Interviewer: The target is a bacterial GIY-YIG domain-containing protein: MYFAYILYSQPFDKYYIGSTSNLQNRIDRHNNGGSRYTRPFRPWALVYSEKFKTGSEAAKREKEIKRYKGGNSFKQLLSGQSHPA

The starting nanobody is: EVQLVESGGGLVQPGGSLTLSCAASGFTVSDASMAWYRQAPGKKRELVAGIFNSGNIHYMDSVKGRFTISRDNAKNSVYLQMNSLRAEDTAVYYCARGPGNSLYEALIKHWGQGTLVTVSS

A model of the two together, with the target as the first chain:
Amino acid sequence: MYFAYILYSQPFDKYYIGSTSNLQNRIDRHNNGGSRYTRPFRPWALVYSEKFKTGSEAAKREKEIKRYKGGNSFKQLLSGQSHPA
Amino acid sequence: EVQLVESGGGLVQPGGSLTLSCAASGFTVSDASMAWYRQAPGKKRELVAGIFNSGNIHYMDSVKGRFTISRDNAKNSVYLQMNSLRAEDTAVYYCARGPGNSLYEALIKHWGQGTLVTVSS
């Protein structure tokens, strides 16, 4: 199984969007400082997780969510509504 | 109508254990993303543990290895097993239901009343 996910850094009010086949390990790496982009804004909390059968689907979803740029579509996603195309 | 009812809070000594329970009605917990949040006096509310409808589980760093979130689909309930409790774990603990795949606090509309956990000698 593969996952598209969103992390939230409450101290810095920042989001990080990714995809992975092992979400637990990936989040641990982010919070242990193993990723340059997320290291300065630790700690990170998992606030969104969506499951897919293939890595291609999860990566496509990651790119789609990144295109929202934190706007209304992004807020609708976090509220549990699917964003219409 | 969605309802969440917490229980199991109380006074416990450092190093002790408690099990918090959250009985849900109006929806099926196995279809939802569920969380335990906590708020200590003068502090911001923080995500302690979450179980997402994707099956993923998340813990905040300070409780990892000490706390376990679980659910019982037959009882439509979510639990937080808290072991090796410390004074810093003292807070009101809230059960929450996230919308869809999300446990983002600002968009959570369904909260329990809270149950107080006090860790003191």

Designer: All structures and binding effects here are computed, and would need experiments to confirm them.

Interviewer: Numbering each chain sequentially, the first round is N101R in the binder's CDR3. The asparagine lies against target Y48, S49 and E50, with a backbone hydrogen bond to S49. What happens?

Designer: Predicted affinity is lower, so the start remains the reference. The variant has no reliable placement on the target, leaving no contacts to explain the loss.

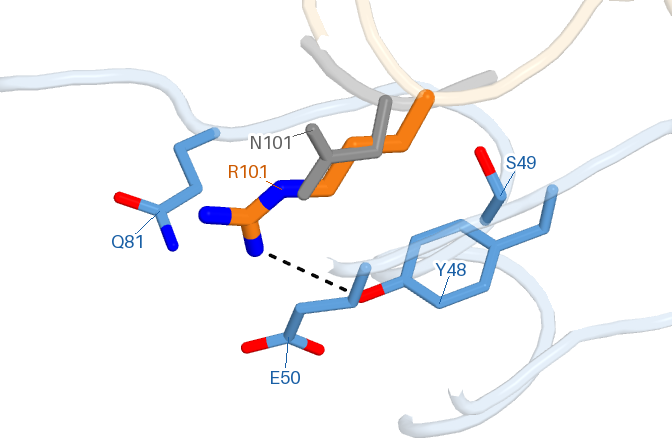
Binder N101R beside target Y48, S49 and E50, with the old side chain gray, the new one orange and target residues blue. Dashes in these pictures mark polar contacts in a single prediction; only those that persist from model to model count as bonds in the text.

Interviewer: What about L107A, in CDR3, where leucine touches target L78 and S79?

Designer: It brings a large predicted gain and becomes the reference. Alanine keeps the S79 contact while easing away from L78. Leucine may have been too bulky for the loop to settle against this target helix.

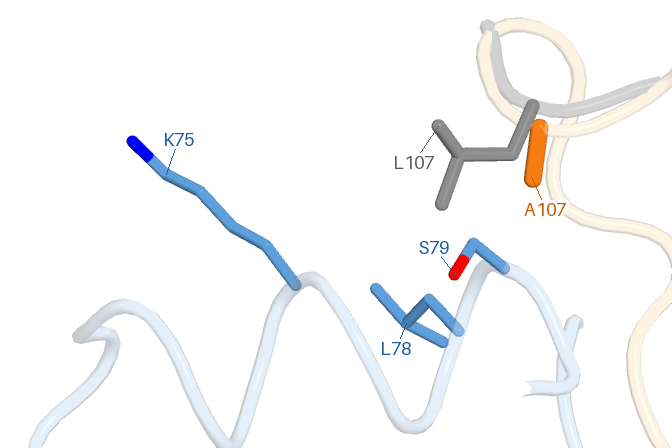
Binder L107A with target K75, L78 and S79.

Interviewer: Next is P99L. This CDR3 proline rests on target S79 and G80.

Designer: The calculation strongly disfavors it. Leucine touches only G80, and binder R45 loses its backbone hydrogen bond to target Q10. A branched hydrophobic side chain may fit poorly at the helix end and shift the binder.

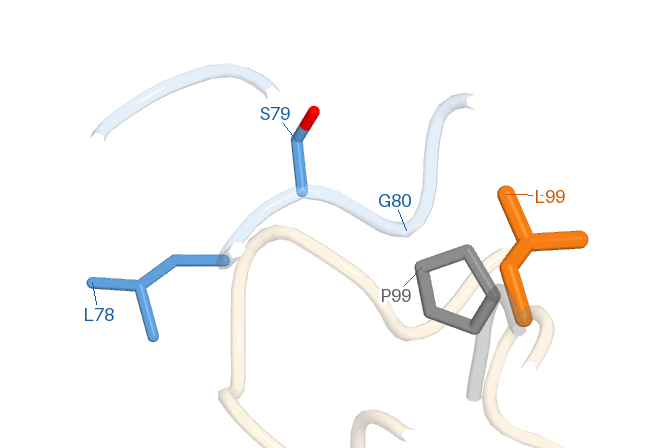
Binder P99L with target L78, S79 and G80.

Interviewer: Now N101I, S102A and Y104S together, all in CDR3. N101 lies along target Y48 to E50, and S102 hydrogen-bonds to the backbone of target L78. Y104 contacts target Y8, Y15, V47 and L78, hydrogen-bonding to Y15.

Designer: The predicted loss is large, and no dependable binding arrangement emerges. Removing the serine hydroxyl and the ring that covers a hydrophobic patch could both be costly, but the three effects cannot be separated.

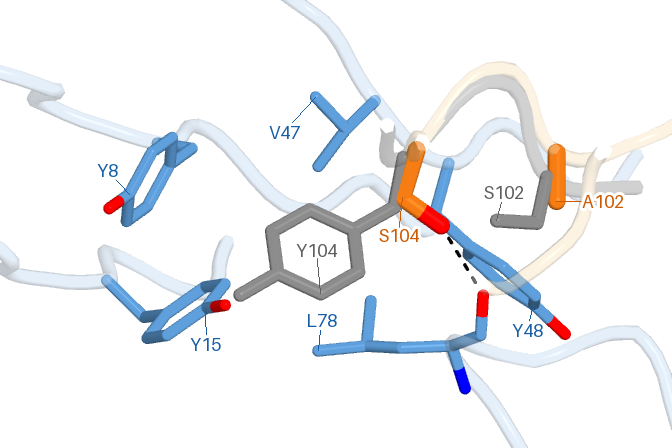
Binder Y104S and S102A with target Y8, Y15, V47 and L78.

Interviewer: How does L103V fare? The backbone of this CDR3 leucine hydrogen-bonds to that of target V47.

Designer: It is predicted to be deleterious. Valine keeps the bond and adds packing against V47, but binder S54 loses its hold on target S49, and binder K44 leaves target Q10. Branching so near the backbone may nudge the chains out of alignment.

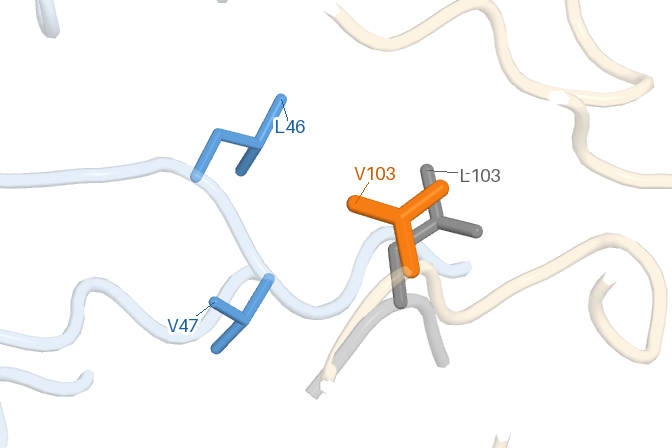
Binder L103V with target L46 and V47.

Interviewer: The next round combines S54D, N101R and Y104L. S54, in CDR2, touches and hydrogen-bonds to target S49. N101 still lies along that strand, and Y104 covers the hydrophobic patch.

Designer: Predicted affinity is higher, and all three enter the reference. D54 meets target K51, while R101 keeps the backbone bond and forms a salt bridge with target E50. L104 covers the same patch without the bond to target Y15, and binder M60 gains contact with target A45. Complementary charges plausibly help. Yet N101R alone is disfavored in the starting design, so its effect may depend on the surrounding replacements.

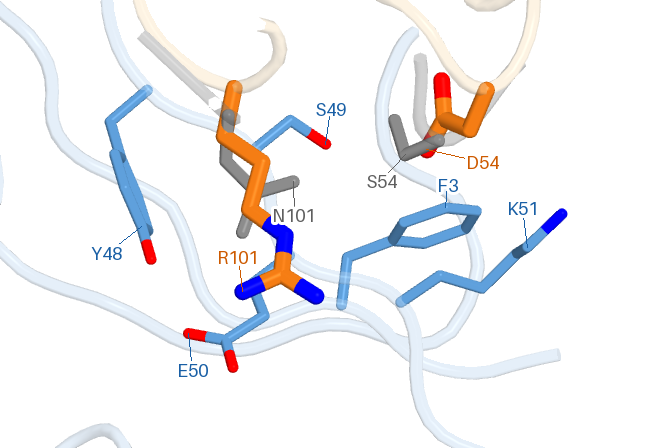
Binder N101R and S54D with target Y48, S49, E50 and K51.

Interviewer: And D54S with L104V? The aspartate touches target K51, and the leucine touches target Y8, Y15, V47 and L78.

Designer: The pair is predicted to destabilize the complex greatly. Serine regains its hydrogen bond to target S49 but gives up K51, and valine reaches neither tyrosine. Valine is probably too short for the patch, though losing the negative charge may also matter.

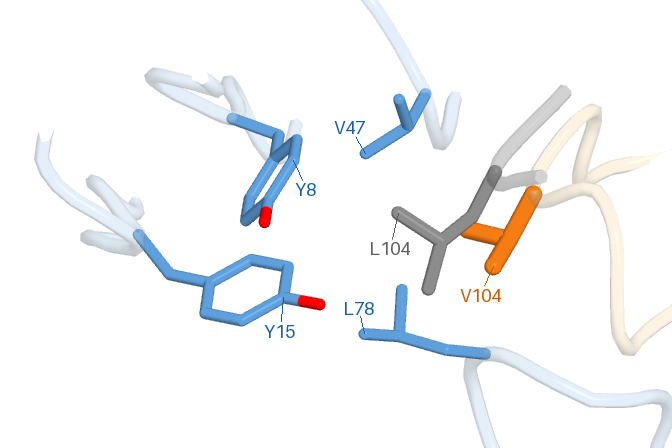
Binder L104V with target Y8, Y15, V47 and L78.

Interviewer: Then come N56G, L104F and A107R. N56, in CDR2, only grazes target F3, L23 and S49. L104 sits on the patch, and A107 lightly brushes target L78 and S79.

Designer: Predicted affinity is much lower, and the binder's position becomes uncertain. Arginine may crowd a spot where shrinking leucine to alanine is favored, but a more flexible glycine or a rigid phenyl ring could also contribute.

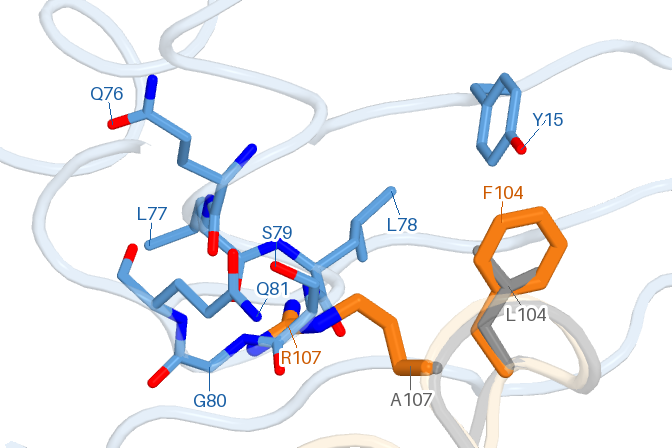
Binder L104F and A107R, laid onto the earlier design's pose, with target Y15, L77, L78 and S79.

Interviewer: What of N56I with P99Q? The asparagine skims target F3, L23 and S49, and the proline meets target S79 and G80.

Designer: This pair is favored by the calculation and becomes the reference. I56 nestles against F3 and L23, while Q99 keeps both of proline's partners, unlike leucine earlier. Binder R101 loses its salt bridge to target E50. Better hydrophobic packing at position 56 is a plausible source of the gain, although neither replacement is isolated.

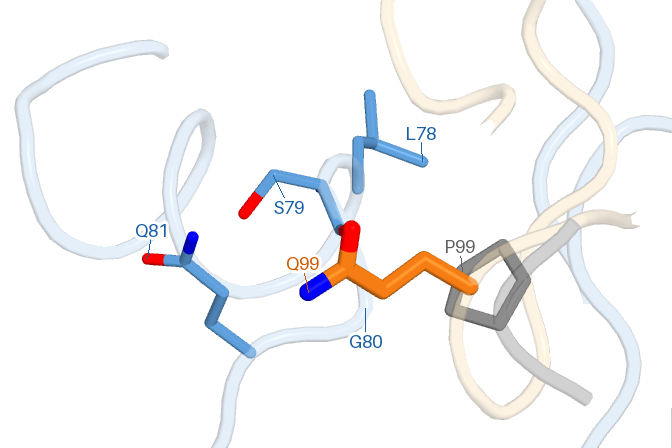
Binder P99Q with target L78, S79, G80 and Q81.

Interviewer: Next are H58Q and L104I. H58, in CDR2, lies on target A45 and L46 and hydrogen-bonds to the L46 backbone. L104 occupies the hydrophobic patch.

Designer: There is a large predicted loss, with no trustworthy model of the complex. Glutamine may not reproduce the ring's packing and bond geometry, and isoleucine branches differently from leucine. Either or both could be responsible.

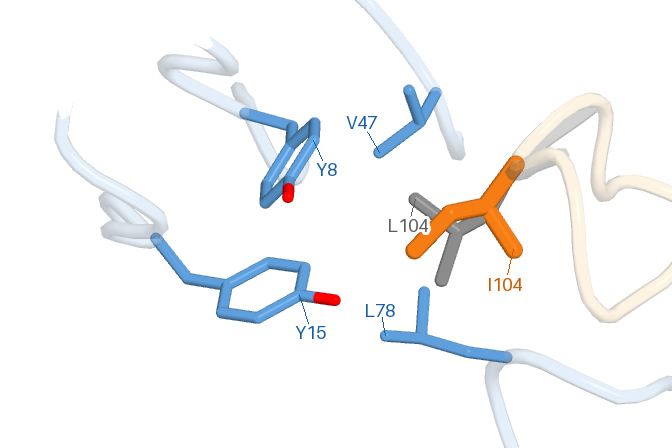
Binder L104I with target Y8, Y15, V47 and L78.

Interviewer: What does R101Y do alone? Arginine contacts target Y48, S49 and E50, with the backbone bond to S49.

Designer: It is predicted to be strongly deleterious. Tyrosine keeps that bond and touches Y48 and E50, but packing on S49 goes, as does binder M60's contact with target A45. A flexible, positive side chain may suit the area around E50 better, even without a steady salt bridge.

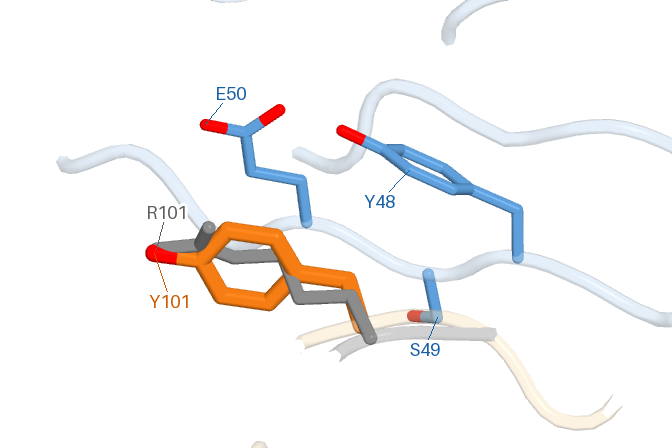
Binder R101Y with target Y48, S49 and E50.

Interviewer: And N53S? This CDR2 asparagine makes no lasting contact with the target.

Designer: It is predicted to be neutral, so the reference keeps asparagine. Serine also finds no steady partner, which probably explains the tolerance. Hydrogen bonds appear from binder I57 to target Q24 and from binder S102 to target V47, without a net benefit.

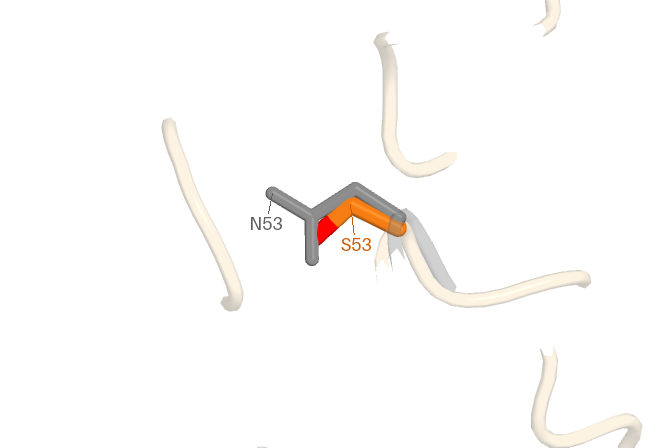
Binder N53S, with no target residue close enough to be drawn.

Interviewer: How about F52L? This CDR2 ring spans target L46, V47, Y48 and S49.

Designer: Predicted affinity is far lower. Leucine misses V47, and elsewhere binder R101 loses its backbone bond to target S49, while binder D54 and M60 lose packing. The broad ring seems to seat the binder along the strand, supporting other contacts too.

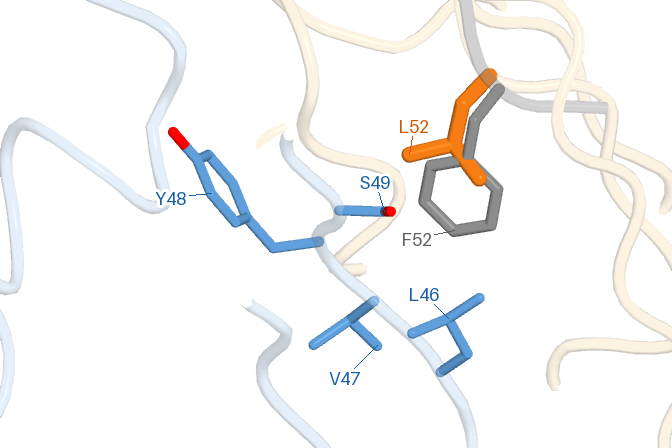
Binder F52L with target L46, V47, Y48 and S49.

Interviewer: Does F52M behave differently against those same target residues?

Designer: It too is strongly disfavored by the calculation. Methionine reaches target L46, V47 and Y48 but misses S49, and binder D54 loses its grip on S49 as well. Together, these rounds suggest that the flat aromatic shape matters beyond hydrophobicity alone.

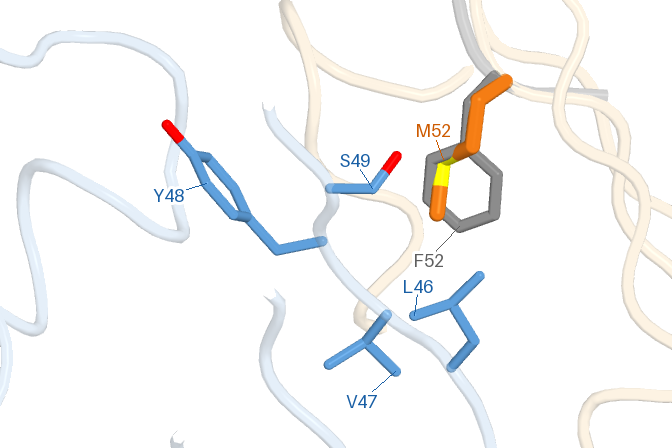
Binder F52M with target L46, V47, Y48 and S49.

Interviewer: Now I57H with R101L. I57, in CDR2, just brushes target Q24, and R101 runs along target Y48 to E50.

Designer: They are predicted to destabilize the complex substantially. H57 makes a backbone hydrogen bond to Q24. L101 keeps its backbone bond but, like tyrosine, loses packing on target S49. That resemblance points toward the loss of arginine, without ruling out a cost from histidine.

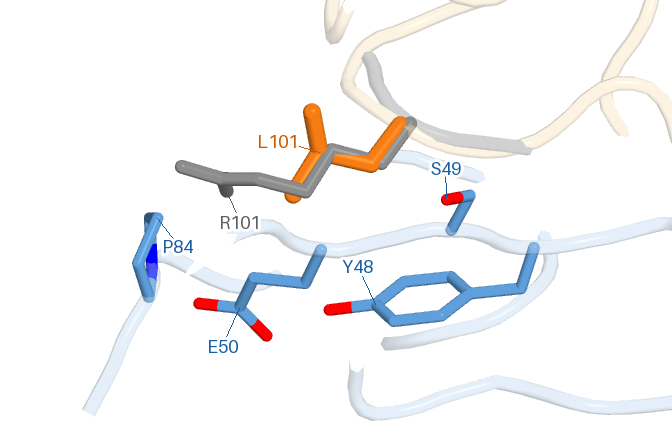
Binder R101L with target Y48, S49 and E50.

Interviewer: What about I56R, G100L and R101G? I56 sits against target F3 and L23, G100 in CDR3 grazes target G80, and R101 lies along the strand.

Designer: The set gives a large predicted loss and no convincing placement. Putting a charge against hydrophobic residues, restricting the loop at position 100 and removing the side chain at 101 are all possible causes.

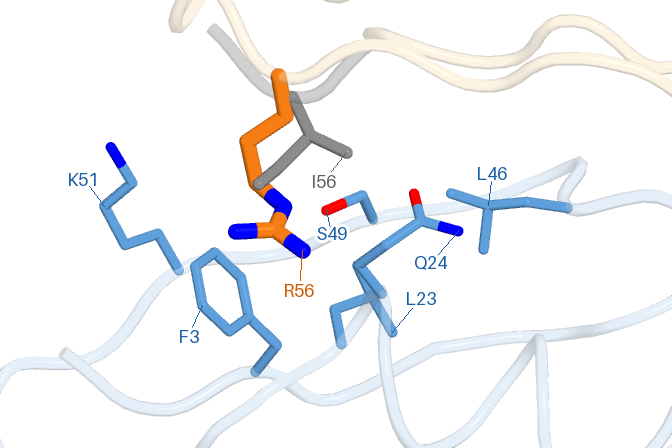
Binder I56R, laid onto the earlier design's pose, with target F3, L23, L46 and S49.

Interviewer: Which design ranks best overall?

Designer: The one carrying S54D, N56I, P99Q, N101R, Y104L and L107A. Its predicted affinity is far higher than the start's, and its interface is confidently modelled.

Its sequence is: EVQLVESGGGLVQPGGSLTLSCAASGFTVSDASMAWYRQAPGKKRELVAGIFNDGIIHYMDSVKGRFTISRDNAKNSVYLQMNSLRAEDTAVYYCARGQGRSLLEAAIKHWGQGTLVTVSS

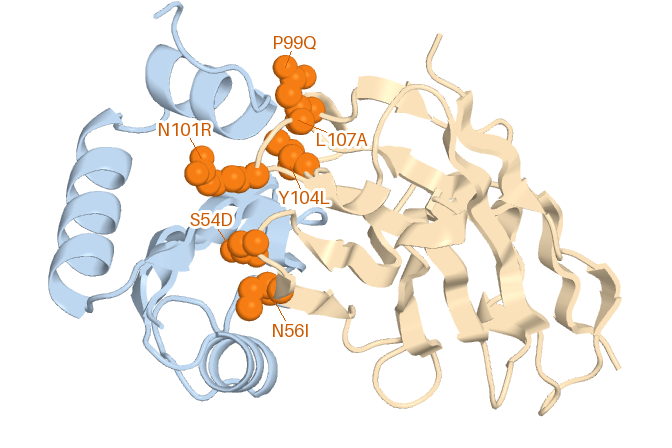
The whole final complex, with the target pale blue, the binder pale orange and side chains that differ from the start as orange spheres.

Interviewer: So what does this target want from a binder?

Designer: The predictions favor a close fit along the target strand from A45 to K51. Binder positions 101 and 103 pair with its backbone, an aromatic F52 lies across it, and H58 bonds to target L46. In combination, binder D54 and R101 suit target K51 and E50.

On either side, the favored design places hydrophobic side chains: I56 against target F3 and L23, and L104 against target Y8, Y15, V47 and L78. Near target L78 to G80, it has a small residue at 107, a hydrogen-bonding serine at 102 and glutamine at 99, where proline also fits. Framework K64 adds a salt bridge to target D28.

The calculation argues against leucine or methionine at binder position 52, leucine at 99 or 107, tyrosine at 101 and valine at 103. Serine, valine, isoleucine and phenylalanine at 104 also warrant caution, though each is disfavored only alongside other replacements.